Single edits to a minibinder for an SH3b domain-containing protein

The target is an SH3b domain-containing protein from Rhodobacterales.

Target sequence: MRLLSTLFICATAALFVPQTAQAYAPDVFVVCGLDPDGDNFLAMRAGPGSDYRMLERLGPGTVVMDWERRGSWFRVSVGDVNGREGWVYSAYLCMIEDH

Starting design of the binder: MLEELIELVENNALDEKIQEKVLKYFESELEKIEKLGGFNSEVQKAKNDFYVKLNIFSAAVQFGFSEEKLKKKFKEMVEAFEKLLEELEKQAAQ

This is the structural model for those sequences.
């Protein structure tokens, strides 16, 4: 009989879960200003500096959200809040909109 | 087709139906252009700028920007697309 009560508890617990999709929107950027005749990518690295291992190459127009800044290096997520994370040099980021 | 789309966006509320039509149009046009290949430096620069502006518009739609901001991003994307077409025509005339 407690299985029906468990369903109530699950529904009640869902009502208590914060709705995370709405309260805070990080700054949204796009990768811009790359030289198409050069590397034509922005390195995403394991840490805030050019000495850190490159995790991924981000092409022009890649959308990122920033979460932390250390000097000119931004910790970003790629595509959305749950995207792949890494550190990028902010000179090649263009802000889409202020929040 | 482009002028018709511009008129549609300028004269109407930019609802989800029109937003989808805009994205489909420019994504399809970009795909056609990418298939051409053999881009000189000026075409490649214009193509990168257009791709950035297209992704800015797409992100503005995804994140629910105001209609005023969406129309501004649309205009910037159209300008970048027209520049790309201009550079393609210059290259083809060589």
């Amino acid at each position: 009989m407690r299985l029906l009560s468990t369903l109530f508890i699950c529904a009640t617990a869902a009502l208590f879960v914060p709705q995370t999709a709405q309260a805070y929107a990080p700054d949204v950027f796009v990768v811009c200003g790359l030289d198409p005749d050069g590397d034509n990518f922005l390195a995403m690295r394991a840490g805030p500096g050019s000495d850190y291992r490159m995790l991924e190459r981000l092409g022009p127009g890649t959308v990122v959200m920033d979460w932390e800044r250390r000097g000119s290096w931004f910790r970003v997520s790629v595509g959305d809040v749950n995207g792949r994370e890494g550190w990028v040099y902010s000179a090649y980021l263009c802000m889409i909109e202020d929040h | 087709m482009l002028e018709e789309l511009i008129e549609l966006v300028e004269n109407n509320a930019l609802d989800e139906k029109i937003q989808e039509k805009v994205l489909k149009y420019f994504e399809s046009e970009l795909e056609k252009i990418e298939k051409l290949g053999g881009f000189n430096s000026e075409v490649q620069k214009a193509k990168n700028d257009f791709y950035v502006k297209l992704n800015i518009f797409s992100a503005a739609v995804q994140f629910g920007f105001s209609e005023e901001k969406l129309k501004k991003k649309f205009k910037e994307m159209v300008e970048a697309f027209e520049k790309l077409l201009e550079e393609l025509e210059k290259q083809a005339a060589q």

Every structure and every effect on binding described here came from computation; these are presumably reasonable guesses by a structure prediction model, and none was measured.

Step 1. The first edit to the starting design, which was the first incumbent, was Ala59Val on the binder's third helix. The modelled interface stayed about as good as before, so the incumbent was kept. Ala59 had packed against the target's Val63; the larger Val59 kept that contact and added the target's Ile96. Elsewhere, however, the binder's Val52 lost its contact with the target's Pro60, and Asn55 lost its packing on Gly61. The gain and the losses may roughly have cancelled.

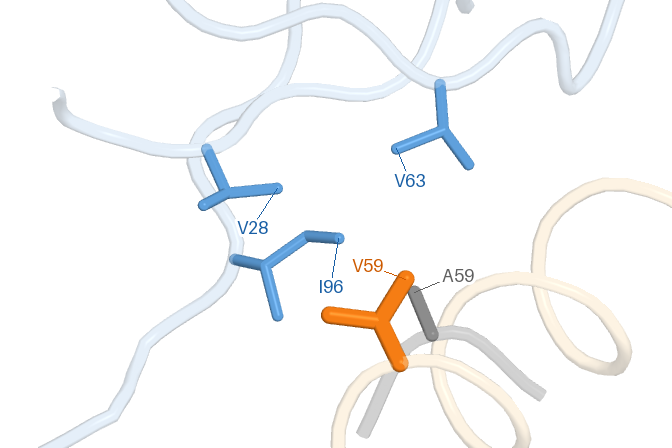
Ala59Val, with the old side chain in gray, the new one in orange and the target's Val28, Val63 and Ile96 in blue. In every panel, a dashed line is a polar contact in that particular model; some don't hold up in repeat predictions, and the text doesn't count them.

Step 2. Phe65Asn changed a residue in the loop between the binder's third and fourth helices. The variant was expected to be a weaker binder, and the incumbent stayed. Phe65 had rested on the target's Ile96 and Glu97, while the model could not place Asn65 with any certainty. A likely reason is that a small, polar side chain cannot replace the broad greasy surface that Phe offers Ile96.

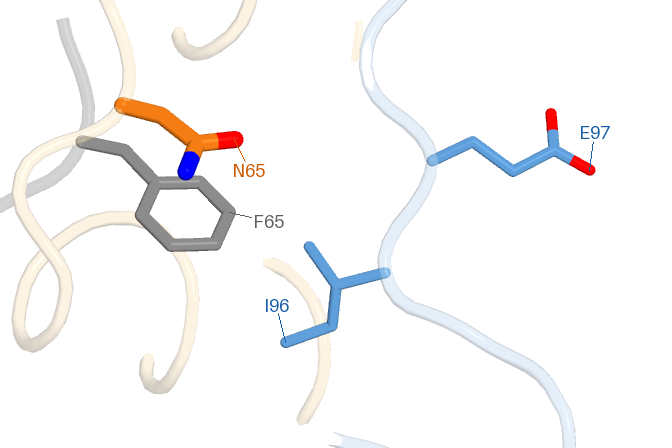
Phe65Asn beside the target's Ile96 and Glu97.

Step 3. Phe65Trp tried another aromatic side chain at the same loop position. Again the modelled interface deteriorated, and the edit was dropped. The original Phe65 contacts, with the target's Ile96 and Glu97, were the ones at stake, and no dependable placement of Trp65 emerged. Since Trp is both aromatic and greasy, its greater bulk may be the problem: this spot seems to want the size of Phe as well as its character.

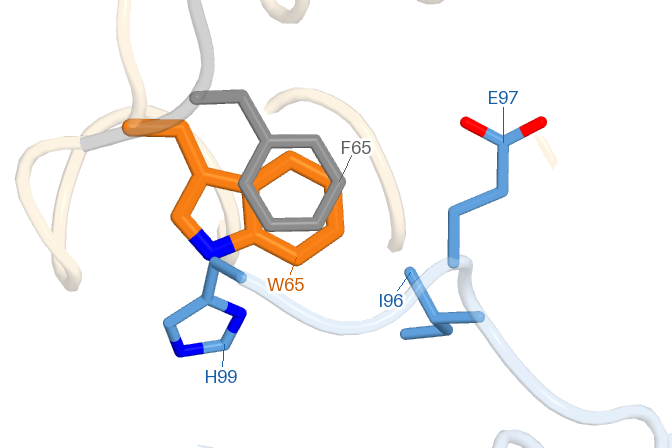
Phe65Trp with the target's Ile96, Glu97 and His99.

Step 4. Asn55Thr was made on the third helix. It was predicted to bind less well than the incumbent, which therefore remained. Asn55 had used its side chain to hydrogen-bond to the backbone of the target's Gly61, and it also packed there. Thr55 was not modelled with confidence in any position. Thr can still hydrogen-bond, but it is shorter than Asn, so it may not have been able to take over the same role.

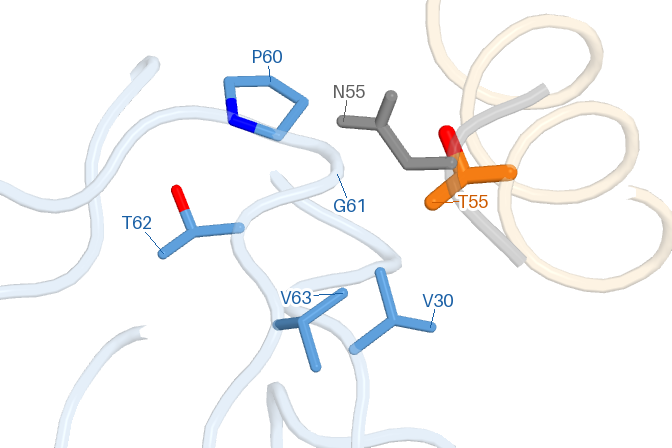
Asn55Thr near the target's Val30, Pro60, Gly61, Thr62 and Val63.

Step 5. Ala59Glu returned to the position of the first step. This time the variant was expected to be a weaker binder, and it was not carried forward. The small Ala59 had sat against the target's Val63; the prediction for Glu59 was too uncertain to assign it contacts. Val had been tolerated here, so added size alone need not be harmful. The negative charge of Glu, placed near a greasy residue, is the likelier difficulty.

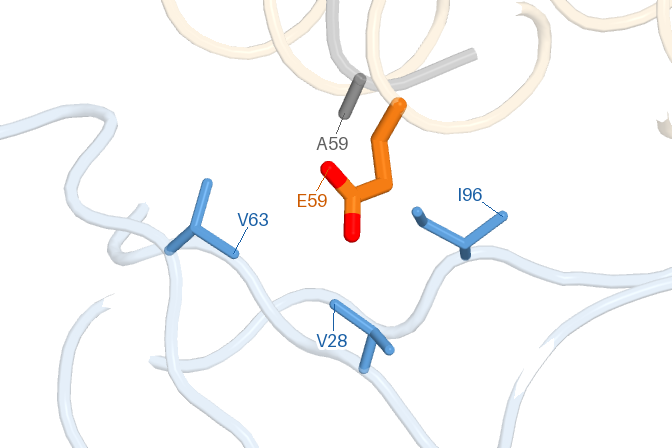
Ala59Glu with the target's Val28, Val63 and Ile96.

Step 6. Phe63Met exchanged one greasy side chain for another near the end of the third helix. The modelled interface improved, and the design carrying Met63 became the new incumbent. Phe63 had touched the target's Val28 and Met65; Met63 kept only Val28. Two contacts elsewhere also disappeared, Tyr51 with the target's Pro60 and Ala59 with its Val63. The listed contacts therefore shrank while the prediction rose, and they do not explain the gain. They show only that a flexible, greasy Met was acceptable beside Val28.

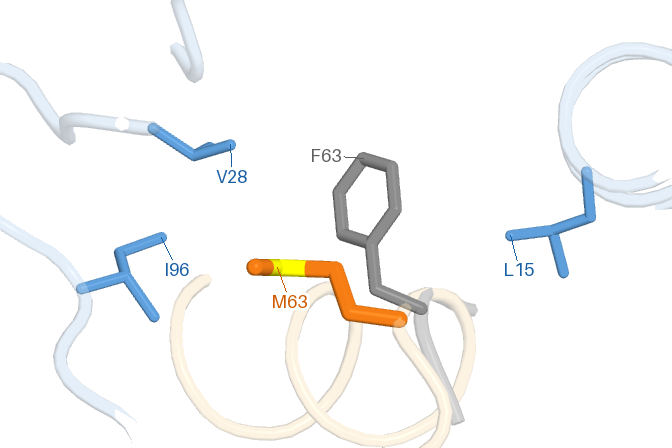
Phe63Met, with the old binder laid onto the new pose, near the target's Leu15, Val28 and Ile96.

Step 7. Lys69Arg, at the fourth helix, swapped one positively charged residue for another. The result was a weaker predicted binder, so the Met63 design held its place. In that incumbent, Lys69 formed a salt bridge with the target's Asp98, hydrogen-bonded to the backbone of Asp98, and packed on Asp98 and His99. Arg69 had no reliably modelled position. Because the charge was conserved, the larger size of Arg is a plausible cause.

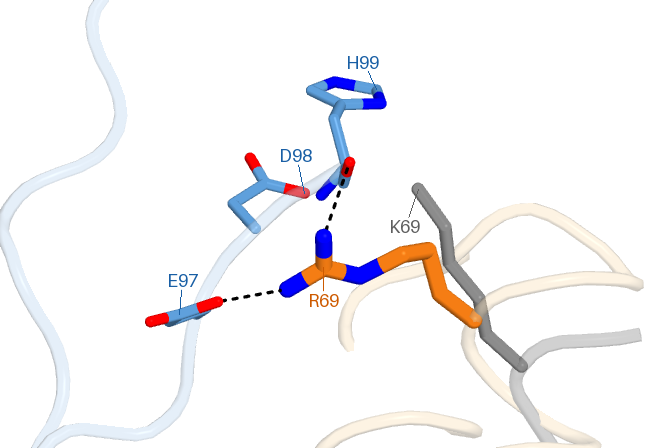
Lys69Arg beside the target's Glu97, Asp98 and His99.

Step 8. Phe65Pro went back to the loop. Here the modelled interface deteriorated by a large margin, and the edit was discarded. In the incumbent, Phe65 packed on the target's Ile96, Glu97 and Asp98, whereas the model was unsure where Pro65 would sit. Pro is smaller and not aromatic, so it probably cannot cover the same surface; it also stiffens the chain, which may have disturbed the loop.

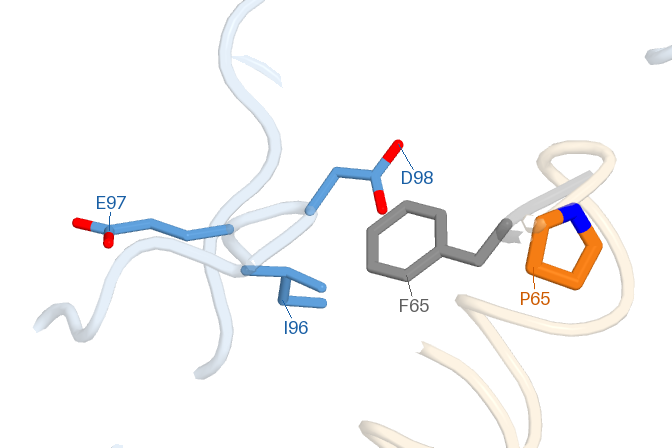
Phe65Pro, with the variant laid onto the earlier design's pose, near the target's Ile96, Glu97 and Asp98.

Step 9. Asn48Met replaced a polar residue on the third helix with a greasy one. The variant was expected to be a far weaker binder, and the incumbent was unchanged. Asn48 had hydrogen-bonded to the target's Asn40 while packing on its Pro60. Met48 could not be positioned with confidence. Met might still have suited Pro60, but its side chain cannot make a comparable hydrogen bond to Asn40, and that loss is a reasonable explanation.

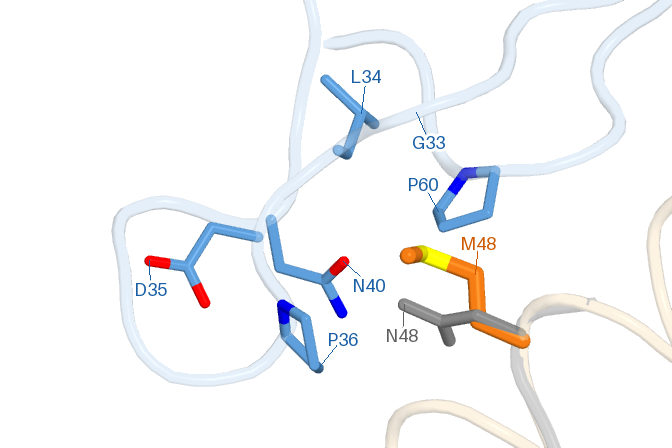
Asn48Met, with the variant laid onto the earlier design's pose, near the target's Gly33, Leu34, Asp35, Pro36, Asn40 and Pro60.

Step 10. Asn48Gly removed the side chain at that position altogether. The predicted interface became much worse, and the edit went no further. What stood to be lost was the same pair of contacts, the hydrogen bond to the target's Asn40 and the packing on Pro60, and the variant's own arrangement was left unresolved. Gly has no side chain to offer either one. It also tends to loosen helices, which may have added to the damage.

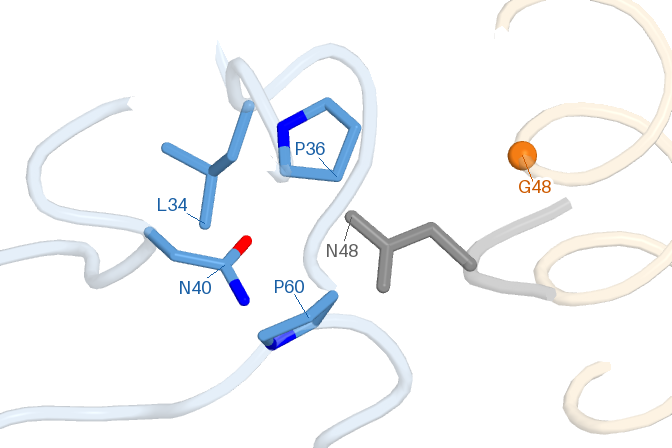
Asn48Gly with the target's Leu34, Pro36, Asn40 and Pro60.

Step 11. Ile56Gln put a polar side chain on the third helix in place of a greasy one. It was predicted to be a much weaker binder than the incumbent, which stayed. Ile56 had packed between the target's Val30 and Ile96, and Gln56 received no well-supported placement. The likely reason is polarity: Gln gains little from two greasy neighbors and pays a cost for being buried against them.

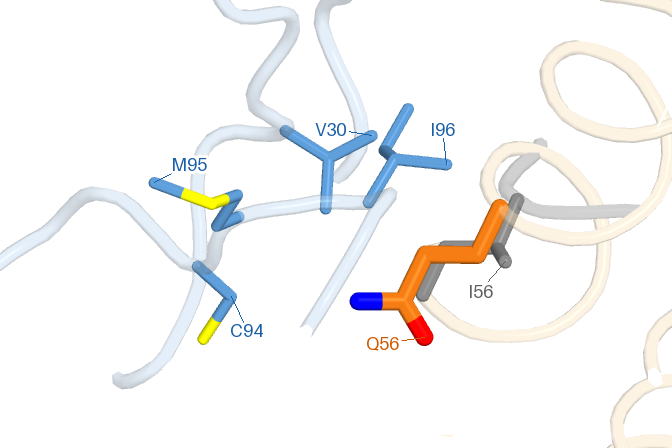
Ile56Gln near the target's Val30, Cys94, Met95 and Ile96.

Step 12. Asn48Arg tested a long, positively charged side chain at position 48. The modelled interface deteriorated greatly, and the edit was rejected. Asn48's hydrogen bond to the target's Asn40 and its packing on Pro60 were again at risk, with no firm prediction of what Arg48 would do instead. Arg can hydrogen-bond, so that ability alone was evidently not enough; its size or charge may not suit a place that accommodates a compact, neutral Asn.

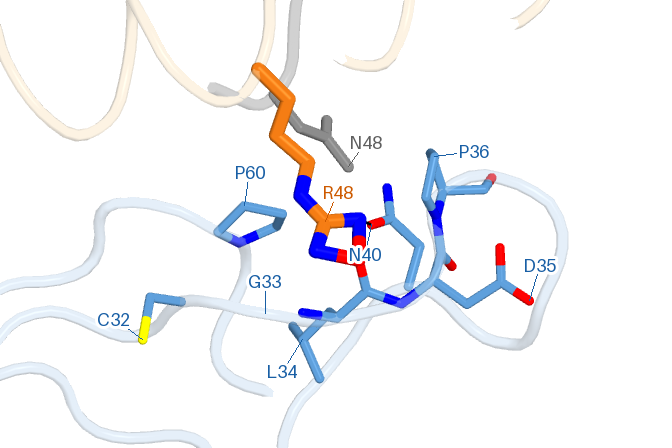
Asn48Arg with the target's Cys32, Gly33, Leu34, Asp35, Pro36, Asn40 and Pro60.

Step 13. Tyr51Ile replaced an aromatic residue on the third helix with a smaller greasy one. The variant was expected to be a far stronger binder, and it became the incumbent, now carrying Met63 and Ile51. Tyr51 had made no steady contact with the target in the previous incumbent, and Ile51 made only slight contact with the target's Pro60 and Gly61. Such faint contacts do not account for so large a predicted gain, and its cause remains open.

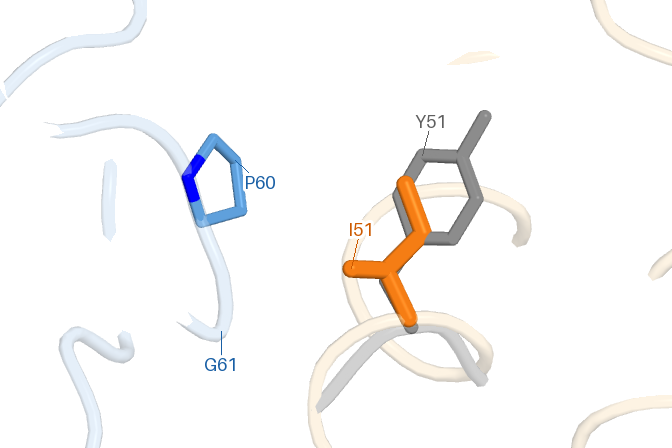
Tyr51Ile beside the target's Pro60 and Gly61.

Step 14. Asn55Asp changed the third helix where Thr had been tried earlier. The modelled interface became far worse, so the incumbent was retained. Asn55 still made its side-chain hydrogen bond to the backbone of the target's Gly61 and packed on that residue; Asp55 was given no believable pose. Asp is nearly the same size as Asn, which points to its negative charge, or the loss of the neutral amide, as the probable fault.

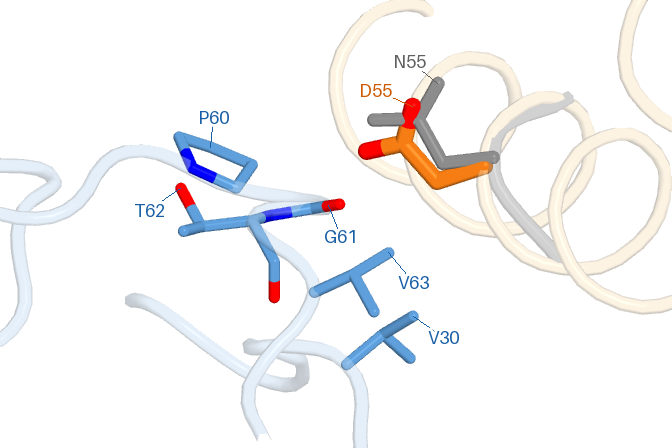
Asn55Asp, with the variant laid onto the earlier design's pose, near the target's Val30, Pro60, Gly61, Thr62 and Val63.

Step 15. Val52Phe enlarged a greasy residue on the third helix. The prediction was for much weaker binding, and the edit was not kept. Val52 had packed on the target's Cys32 and Pro60, while the location of Phe52 remained doubtful. Both side chains are greasy, so the extra bulk of Phe is the more likely trouble.

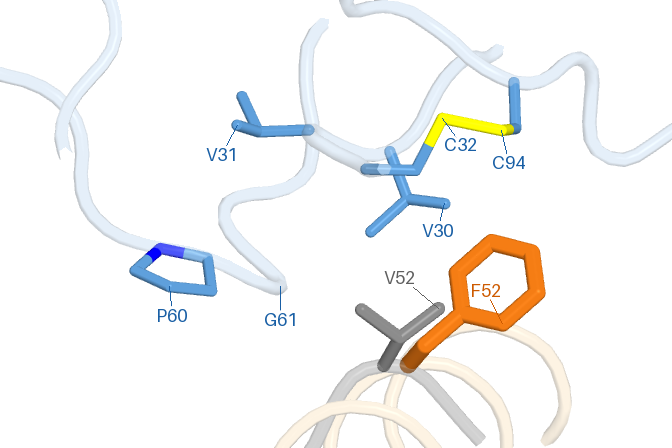
Val52Phe near the target's Val30, Val31, Cys32, Pro60, Gly61 and Cys94.

Step 16. Lys69Ala cut the fourth-helix side chain down to a small, neutral one. The modelled interface improved, and the variant became the incumbent. Lys69 had formed a salt bridge with the target's Asp98 and packed on His99; Ala69 gave up the salt bridge but packed on both residues. Elsewhere, the binder's Ser66 gained hydrogen bonds to Asp98 through both its backbone and its side chain, and Val52 gained contact with the target's Val30. These new contacts may have more than repaid the lost salt bridge.

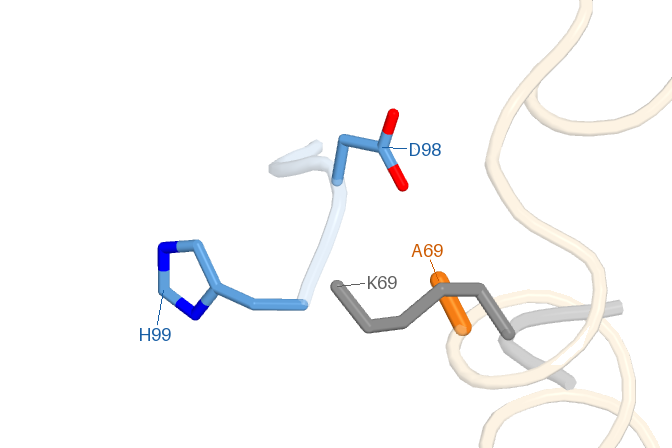
Lys69Ala beside the target's Asp98 and His99.

The last incumbent was the best design overall. It carried Phe63Met+Tyr51Ile+Lys69Ala and was predicted to be a far stronger binder than the starting design.

Final design of the binder: MLEELIELVENNALDEKIQEKVLKYFESELEKIEKLGGFNSEVQKAKNDFIVKLNIFSAAVQMGFSEEALKKKFKEMVEAFEKLLEELEKQAAQ

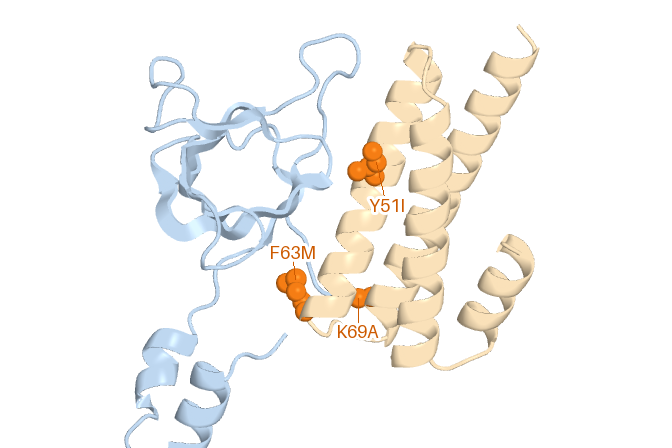
The whole final complex, with the target in pale blue, the binder in pale orange, and the side chains that differ from the start as orange spheres.

What this target wants from a binder, as far as the predictions show, is a third helix that alternates greasy contacts with a few exact polar ones. Positions 52 and 56 favor Val and Ile, which meet the target's Val30 along with Cys32 and Pro60 or Ile96; a bulkier Phe at 52 and a polar Gln at 56 were both disfavored. Positions 48 and 55 favor Asn, which reaches the target's Asn40 and the backbone of Gly61. None of the greasy, missing, charged or differently shaped replacements tried there was an adequate substitute.

In the loop, position 65 favors Phe against Ile96, Glu97 and Asp98; Asn, Trp and Pro all did worse. Position 59 tolerated Val but not Glu, so negative charge is best avoided beside Val63. Met at 63 and Ile at 51 were favored, though the contacts do not say why. At position 69, small Ala was preferred to Lys, and Arg was worse than Lys, so matching the target's acidic Asp98 with a long positive side chain is not a safe rule here. Ser41, Gln44 and Lys73 also hydrogen-bond to or pack on the target in the final model, but they were never varied, so their importance is untested.